# Variants of a minibinder against RaiA

The target was the bacterial ribosome-associated translation inhibitor RaiA.

Target sequence: MQVPLEITFRGLPHSDAVEGKIREKTAKLEQLCDSIISCKVVVEAEHHHQHQGNLFHVRIDLSVPQKQIVVSRDHHDKQAHEDVYVALRDAFDAAKRQLEAYIHR

Starting binder sequence: PSPEEIEALKKKARRMEKVYDKMDREQDKLNSVELRLEQLIHKAKKESPVLFKKYTKAYKAQKKIIDRYTAKFQRFEARLEAVKKKIQ

Predicted starting complex, target first:
């Protein structure tokens, strides 16, 4: 059964490359855990007047039986967040770690 | 398939998963270069017609590299999935 996936872009235009990467990484999580109920991913770009570009952060909400796994990669690692692909990888690596912990509970 | 054949396929799949991860990381690097070039183009548009042309040319070349790599990555993904199906 295909897991429902909601992808939201805030502060940046939709990107087929970013969406495709999100779908690939979500499919990999589904391979680890067949009981995932749903997945929501928010990709947000922040614009600041005093910096050279956008800062990106990614939130992942994984709904699993009896629990919701929430990963938020906010501003405390700003250099890694200037690249949306780095922000995605970091968020999904954290989601994977939390999902693995849930599986082994 | 025999238990020995299944174990050999599992070992092959584990090796291929490592290659998959390396290809996935390389695709991220290629996409990050494209993203950086987009940022440089945006900045150069305000400051320098010479740099704008330079970065736009590099951006077009980068998209071709990404397209070729994505096709290669997708073909590898298909091969890995075929191996996994033999295990089931």
């Amino acid at each position: 059964m295909q897991v429902p996936l909601e992808i939201t872009f805030r502060g940046l235009p939709h990107s087929d490359a970013v969406e495709g990467k999100i779908r690939e990484k979500t499919a990999k999580l589904e391979q680890l855990c067949d009981s995932i109920i749903s997945c929501k991913v928010v990709v947000e770009a922040e614009h600041h007047h005093q910096h050279q570009g956008n800062l990106f952060h990614v939130r992942i909400d994984l709904s699993v039986p009896q629990k919701q796994i929430v990963v938020s990669r906010d501003h405390h690692d700003k250099q890694a967040h200037e690249d949306v692909y780095v922000a995605l990888r970091d968020a999904f690596d954290a989601a994977k770690r939390q999902l693995e912990a849930y599986i082994h509970r | 398939p025999s238990p020995e054949e299944i174990e050999a396929l599992k070992k092959k799949a584990r090796r291929m998963e490592k290659v998959y991860d390396k290809m996935d990381r390389e695709q991220d690097k290629l996409n990050s270069v494209e993203l950086r070039l987009e940022q440089l183009i945006h900045k150069a548009k305000k400051e320098s017609p010479v740099l704008f042309k330079k970065y736009t040319k590099a951006y077009k070349a980068q998209k071709k590299i990404i397209d070729r790599y994505t096709a290669k990555f997708q073909r590898f993904e298909a091969r890995l999935e075929a191996v996994k199906k033999k295990i089931q």

All structures and binding outcomes here were predicted by computer, not measured.

## Round 1: N31G

Binder N31, in helix 1, rested against target Y85. The N31G complex was predicted to be less tight than the starting one, and the swap was dropped. The variant could not be placed reliably on the target; this interface may have depended on the Y85 contact.

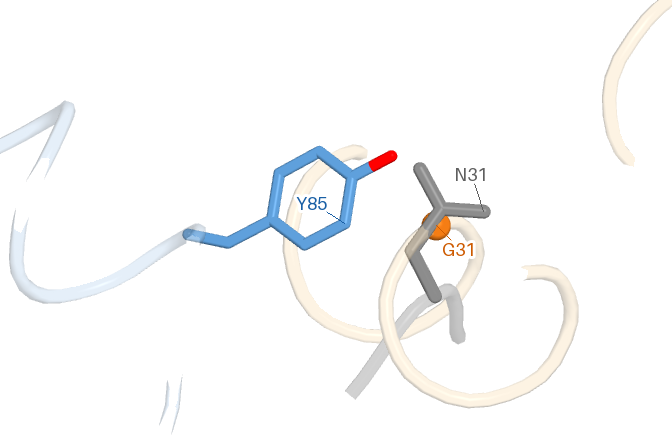
N31G beside target Y85, with the old side chain gray, the new one orange and target residues blue. These views use one predicted model apiece and draw its polar contacts as dashes; the text follows the consensus of the predictions, so the two can differ.

## Round 2: S32L

Binder S32, in helix 1, hydrogen-bonded to target D83. The S32L mutant was expected to bind about as well as the start and was not kept. Leucine leaned on D83, perhaps trading the hydrogen bond for packing of similar worth. Target K28 also switched its salt bridge from binder E17 to E77.

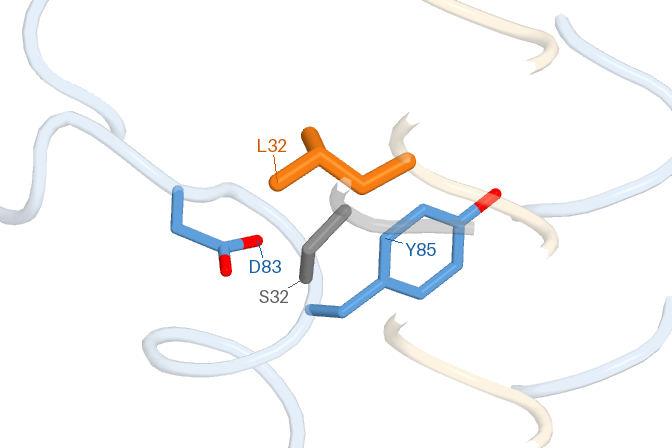
S32L with target D83 and Y85.

## Round 3: D24L

Binder D24, in helix 1, formed salt bridges with target K21, K25 and R89, while lying near the like-charged target E24. In silico, D24L lowered affinity and was discarded. No dependable binding geometry emerged, probably because leucine offered the basic cluster no countercharge.

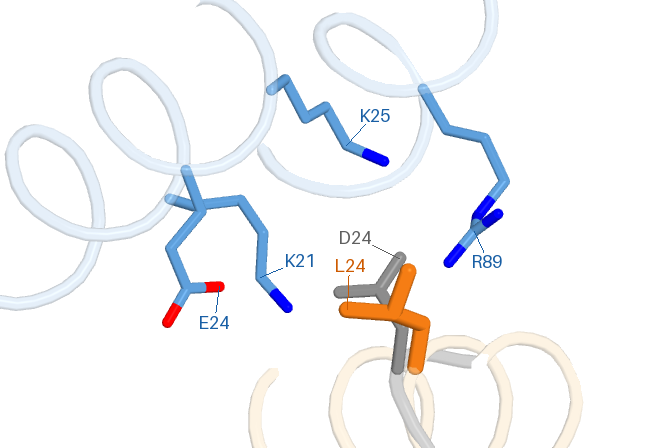
D24L laid onto the earlier design's pose, with target K21, E24, K25 and R89.

## Round 4: D28Q

One turn along, binder D28 paired with target K21 and R89 and lay against target Y85. The D28Q complex was computed to be weaker, so the start remained the best design so far. The variant's placement was uncertain, and the loss of charge was a plausible contributor.

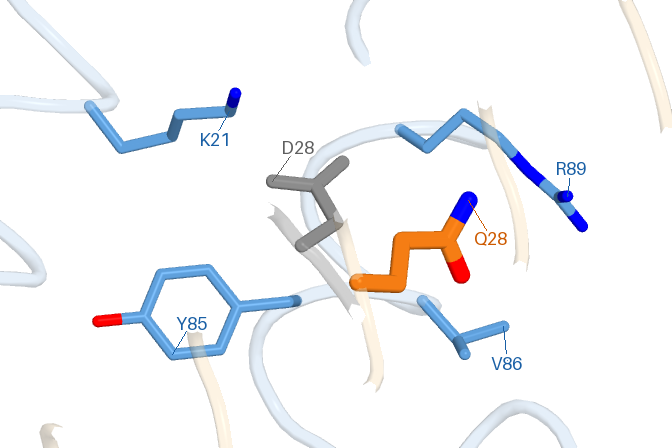
D28Q with target K21, Y85, V86 and R89.

## Round 5: D24Q

D24Q put a neutral amide where the binder's aspartate had bridged target K21, K25 and R89. The mutant was predicted to bind less avidly and was set aside. It too lacked a trustworthy pose, suggesting that polarity could not stand in for charge.

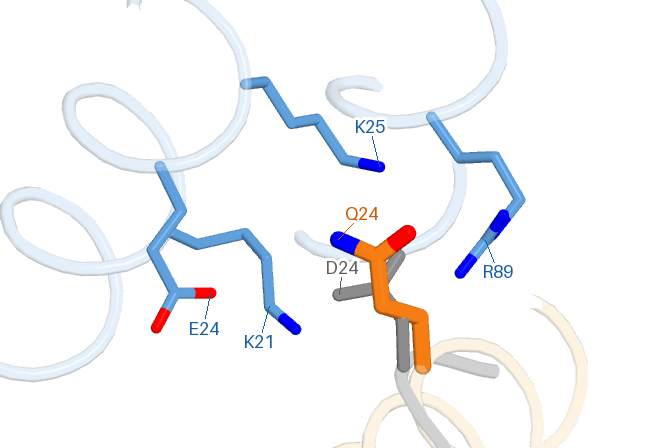
D24Q laid onto the earlier design's pose, with target K21, E24, K25 and R89.

## Round 6: E77N

Binder E77, in helix 2, sat close to another acid, target E24. E77N raised the modelled affinity and was carried forward. Asparagine only grazed target E24 and K28. The likely benefit was removing a side chain long enough to bring negative charge up to E24.

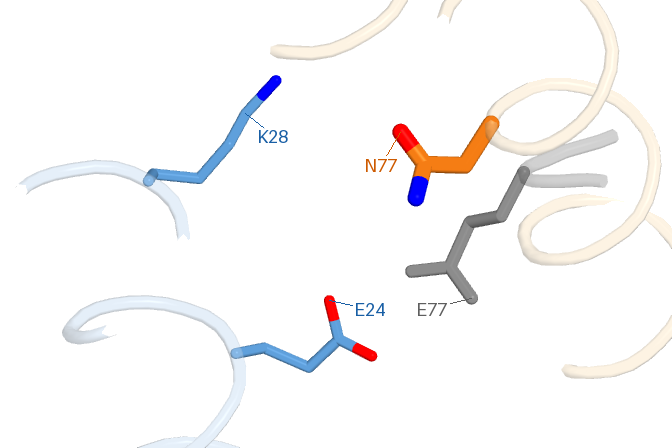
E77N with target E24 and K28.

## Round 7: L35F

Binder L35, in helix 1, made only faint contact with target D83 and V84. The L35F complex was predicted to be tighter than that of the best design so far, and the swap was kept. Phenylalanine nestled against target L12, V18, F56 and V84. Its larger ring apparently covered a hydrophobic patch that leucine had hardly reached.

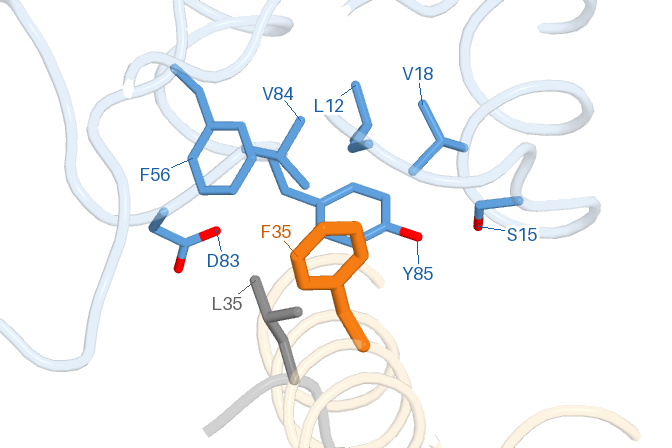
L35F with target L12, S15, V18, F56, D83, V84 and Y85.

## Round 8: D24N

Binder D24 still bridged target K21, K25 and R89, and now also had a backbone hydrogen bond with R89. The D24N mutant was expected to bind less avidly and was dropped. Asparagine managed only a hydrogen bond to K21, and binder D21 lost its salt bridge to R89. Asparagine nearly matches aspartate in shape, so charge was probably what mattered.

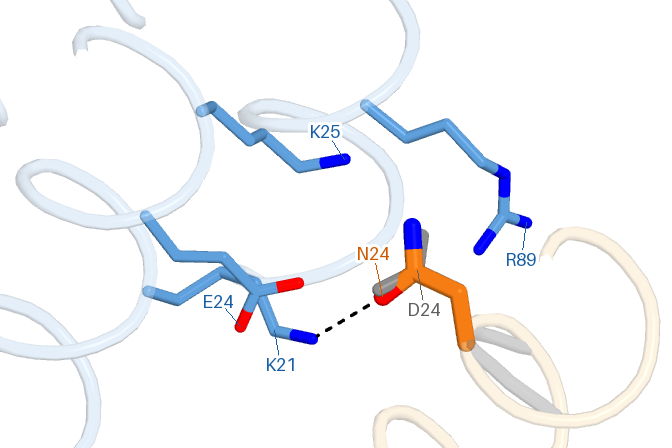
D24N with target K21, E24, K25 and R89.

## Round 9: D28E

D28E lengthened the binder acid that paired with target K21 and R89 beside Y85. In silico, it reduced affinity and was not retained. Glutamate held on to Y85 and R89 but lost K21. Binder D21 and D24 both lost their links to R89, although binder F35 gained contact with Y85. The extra methylene seemingly upset a closely fitted network despite conserving the charge.

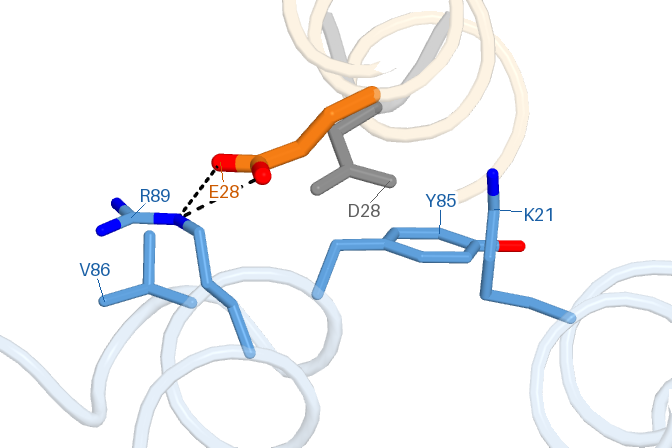
D28E with target K21, Y85, V86 and R89.

## Round 10: D28S

D28S put a small hydroxyl in place of the same binder aspartate, the partner of target K21, Y85 and R89. The complex was modelled as less tight, and aspartate stayed. Serine scarcely reached K21 and Y85, while R89 lost its salt bridge with binder D21 and its backbone hydrogen bond with binder D24. The position appeared to need both the charge and the length of aspartate.

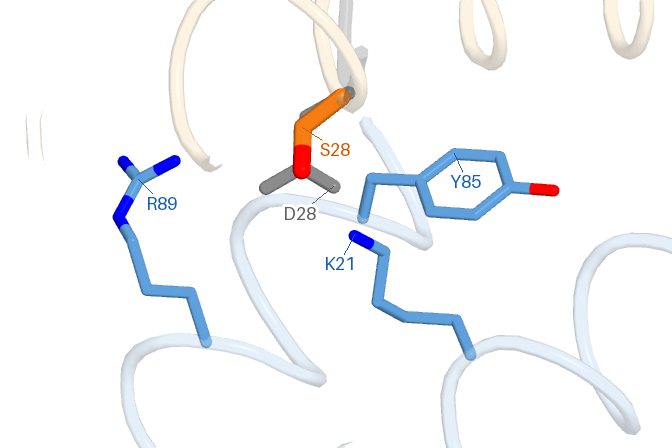
D28S with target K21, Y85 and R89.

## Round 11: N31G

N31G again removed the side chain lying on target Y85, now in a binder carrying E77N and L35F. The mutant was predicted to bind more avidly and became the best design so far. Glycine only brushed target A17 and Y85, but binder Q27 gained a hydrogen bond to target E24, and binder E34 and F35 settled against target A17 and S15, respectively. Binder D24 lost its backbone hydrogen bond with target R89.

With F35 anchoring the helix, removing bulk may have allowed a closer fit, though neither earlier swap was isolated as the cause of the reversal from round 1.

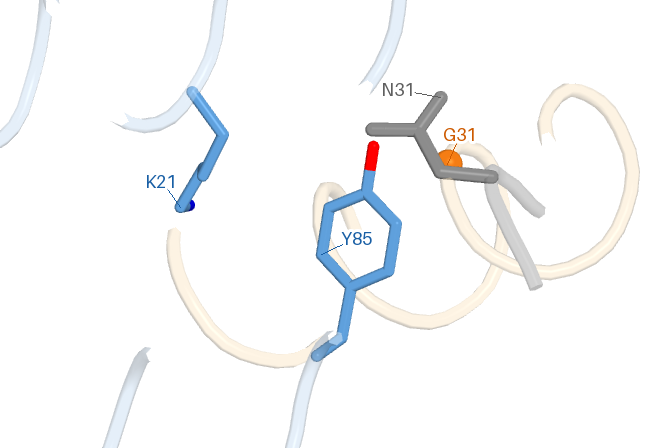
N31G with target K21 and Y85.

## Round 12: N77D

Binder N77 by now hydrogen-bonded to target K28 and Q31. N77D left the computed affinity about the same and was not adopted. Aspartate formed a salt bridge with K28 instead. A short acid was thus tolerated, suggesting that glutamate's drawback had involved its reach as well as its charge.

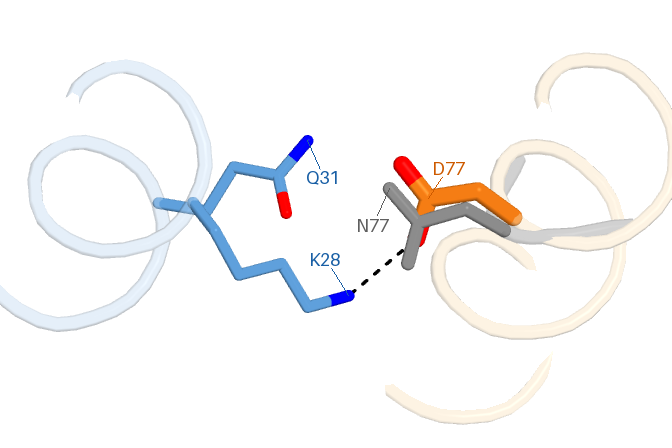
N77D with target K28 and Q31.

## Round 13: E38Y

Binder E38, in helix 1, lay against target S15 and hydrogen-bonded to it and to the backbone of target D16 and A17, despite D16's nearby charge. The E38Y complex was predicted to be far weaker and was rejected. Tyrosine merely skimmed target P13, and the contacts gained by binder Q27, E34 and F35 in round 11 vanished. Glutamate had probably capped the exposed backbone NH groups at the start of a target helix, a role that suits a carboxylate.

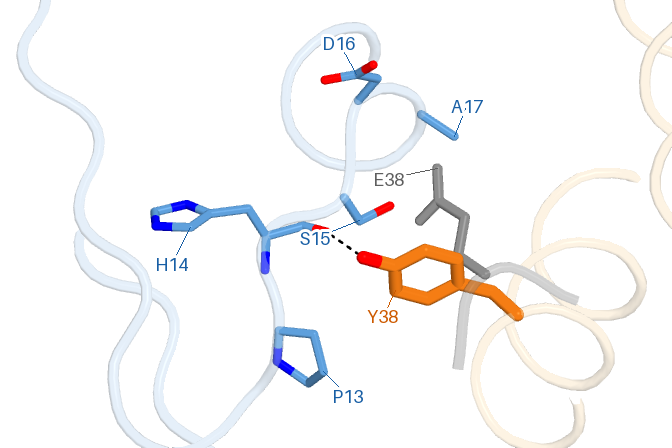
E38Y with target P13, H14, S15, D16 and A17.

## Round 14: H42R

Binder H42, further along helix 1, sat against P13 in a target loop. The H42R mutant was expected to bind much less avidly and was discarded. Arginine still contacted P13, but binder E38 lost its packing with target S15 and its hydrogen bond to the backbone of target D16. The long, positive side chain may have drawn E38 out of position.

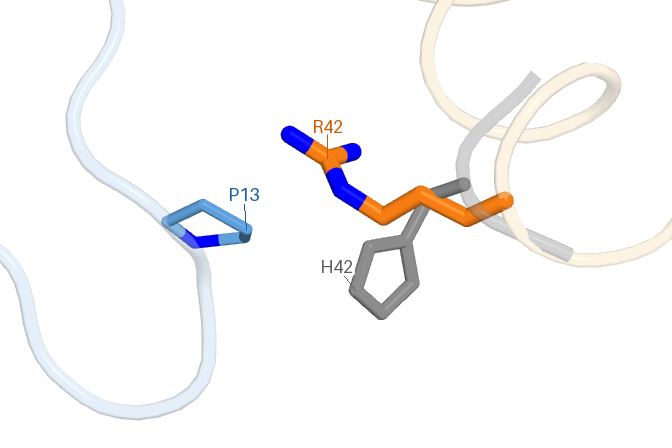
H42R with target P13, the old binder laid onto the new pose.

## Round 15: Q39M

Binder Q39, in helix 1, had no consistent contact with the target. In silico, Q39M raised affinity and was kept. Methionine lay against target P13, while binder N77 lost its hydrogen bond to target Q31. A flexible, nonpolar side chain likely suited the proline ring, extending the hydrophobic contact beside binder F35.

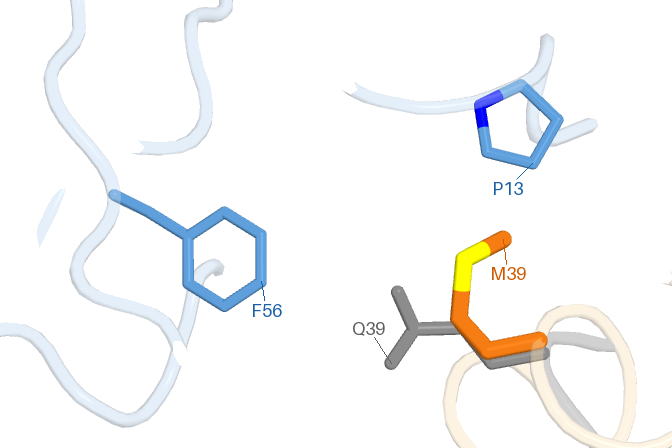
Q39M with target P13 and F56.

## Round 16: S32L

Binder S32 still hydrogen-bonded to target D83 when S32L was tried on the best design so far. The complex was computed to be tighter, and the swap was carried forward. Leucine now rested on target Y85 as well as D83. That added contact, perhaps allowed by the intervening swaps, could explain the difference from round 2.

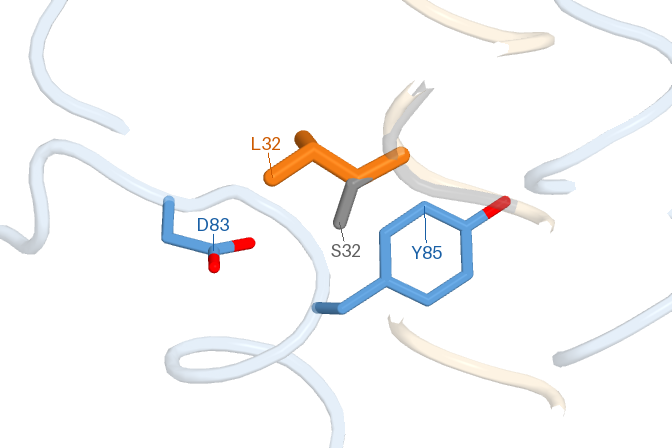
S32L with target D83 and Y85.

## Round 17: K45R

Binder K45, in helix 1, made no lasting contact with the target. The K45R mutant was predicted to bind much as before and was not kept. Arginine found no steady partner either, as would fit a position outside the interface.

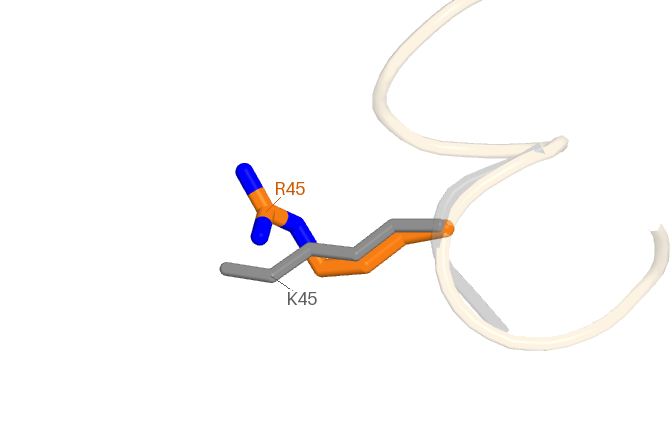
K45R, with no target residue close enough to be drawn.

## Round 18: G31H

Binder G31 at this stage made a backbone hydrogen bond to target Y85. G31H sharply lowered the modelled affinity and was dropped. Histidine pressed against Y85, but binder D24 lost a backbone hydrogen bond with target K21 and came near target E24. Binder Q27 lost its hydrogen bond to E24, and binder E81 its packing with target Q31. The bulky ring probably wedged the binder out of its close fit.

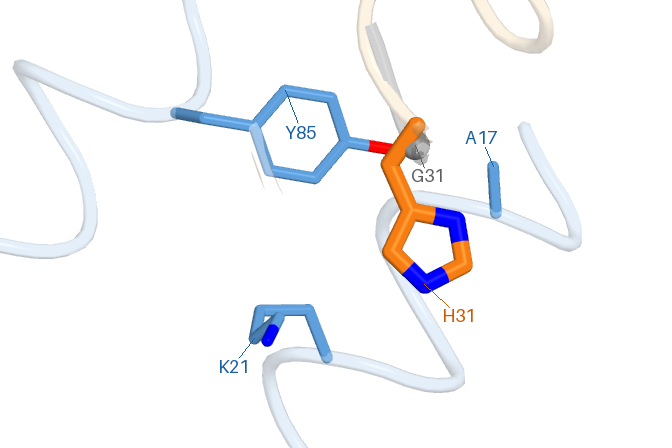
G31H with target A17, K21 and Y85.

## Round 19: Q27H

Binder Q27, in helix 1, hydrogen-bonded to target K21 and E24. The Q27H complex was predicted to be about as tight, and glutamine stayed. Histidine kept only the bond to K21, while binder D24 lost its backbone hydrogen bond with K21 and neared target E24. The contacts did not explain why these losses cost so little.

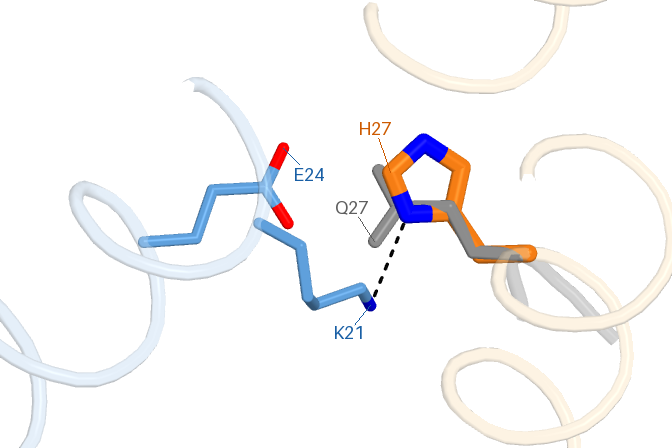
Q27H with target K21 and E24.

## The final design

The best design overall combined N31G, S32L, L35F, Q39M and E77N, and was predicted to bind far better than the start.

Final binder sequence: PSPEEIEALKKKARRMEKVYDKMDREQDKLGLVEFRLEMLIHKAKKESPVLFKKYTKAYKAQKKIIDRYTAKFQRFNARLEAVKKKIQ

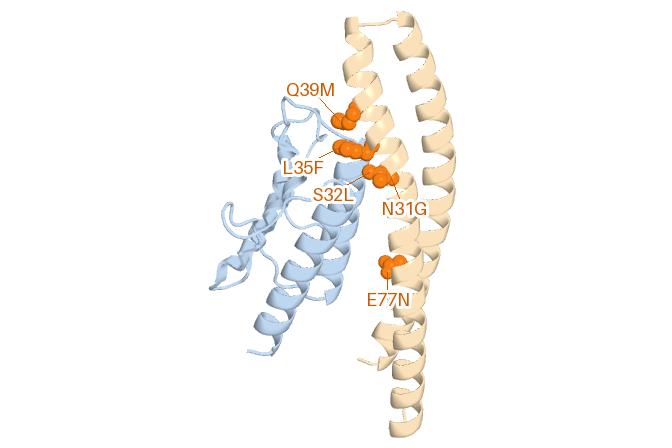
The whole final complex, with the target pale blue, the binder pale orange and side chains that differ from the start as orange spheres.

## What RaiA wanted from a binder

The predictions favored an interface carried mainly by binder helix 1. Aspartates at binder positions 24 and 28, supported by D21, met the target's basic cluster of K21, K25 and R89. Glutamate at 38 engaged target S15 and the backbone of D16 and A17.

Around these polar anchors, the predictions favored packing: phenylalanine at binder position 35 against target L12, V18, F56 and V84, and methionine at 39 with histidine at 42 against target P13. Glycine at binder position 31 and leucine at 32 helped only after other swaps were in place. In helix 2, position 77 did best with a short polar side chain, either asparagine or aspartate.

The binder changes to avoid, by these predictions, were neutralizing D24 or D28, lengthening D28, and placing glutamate at 77 near target E24. The largest predicted losses came from a bulky ring at 31, tyrosine at 38 and arginine at 42.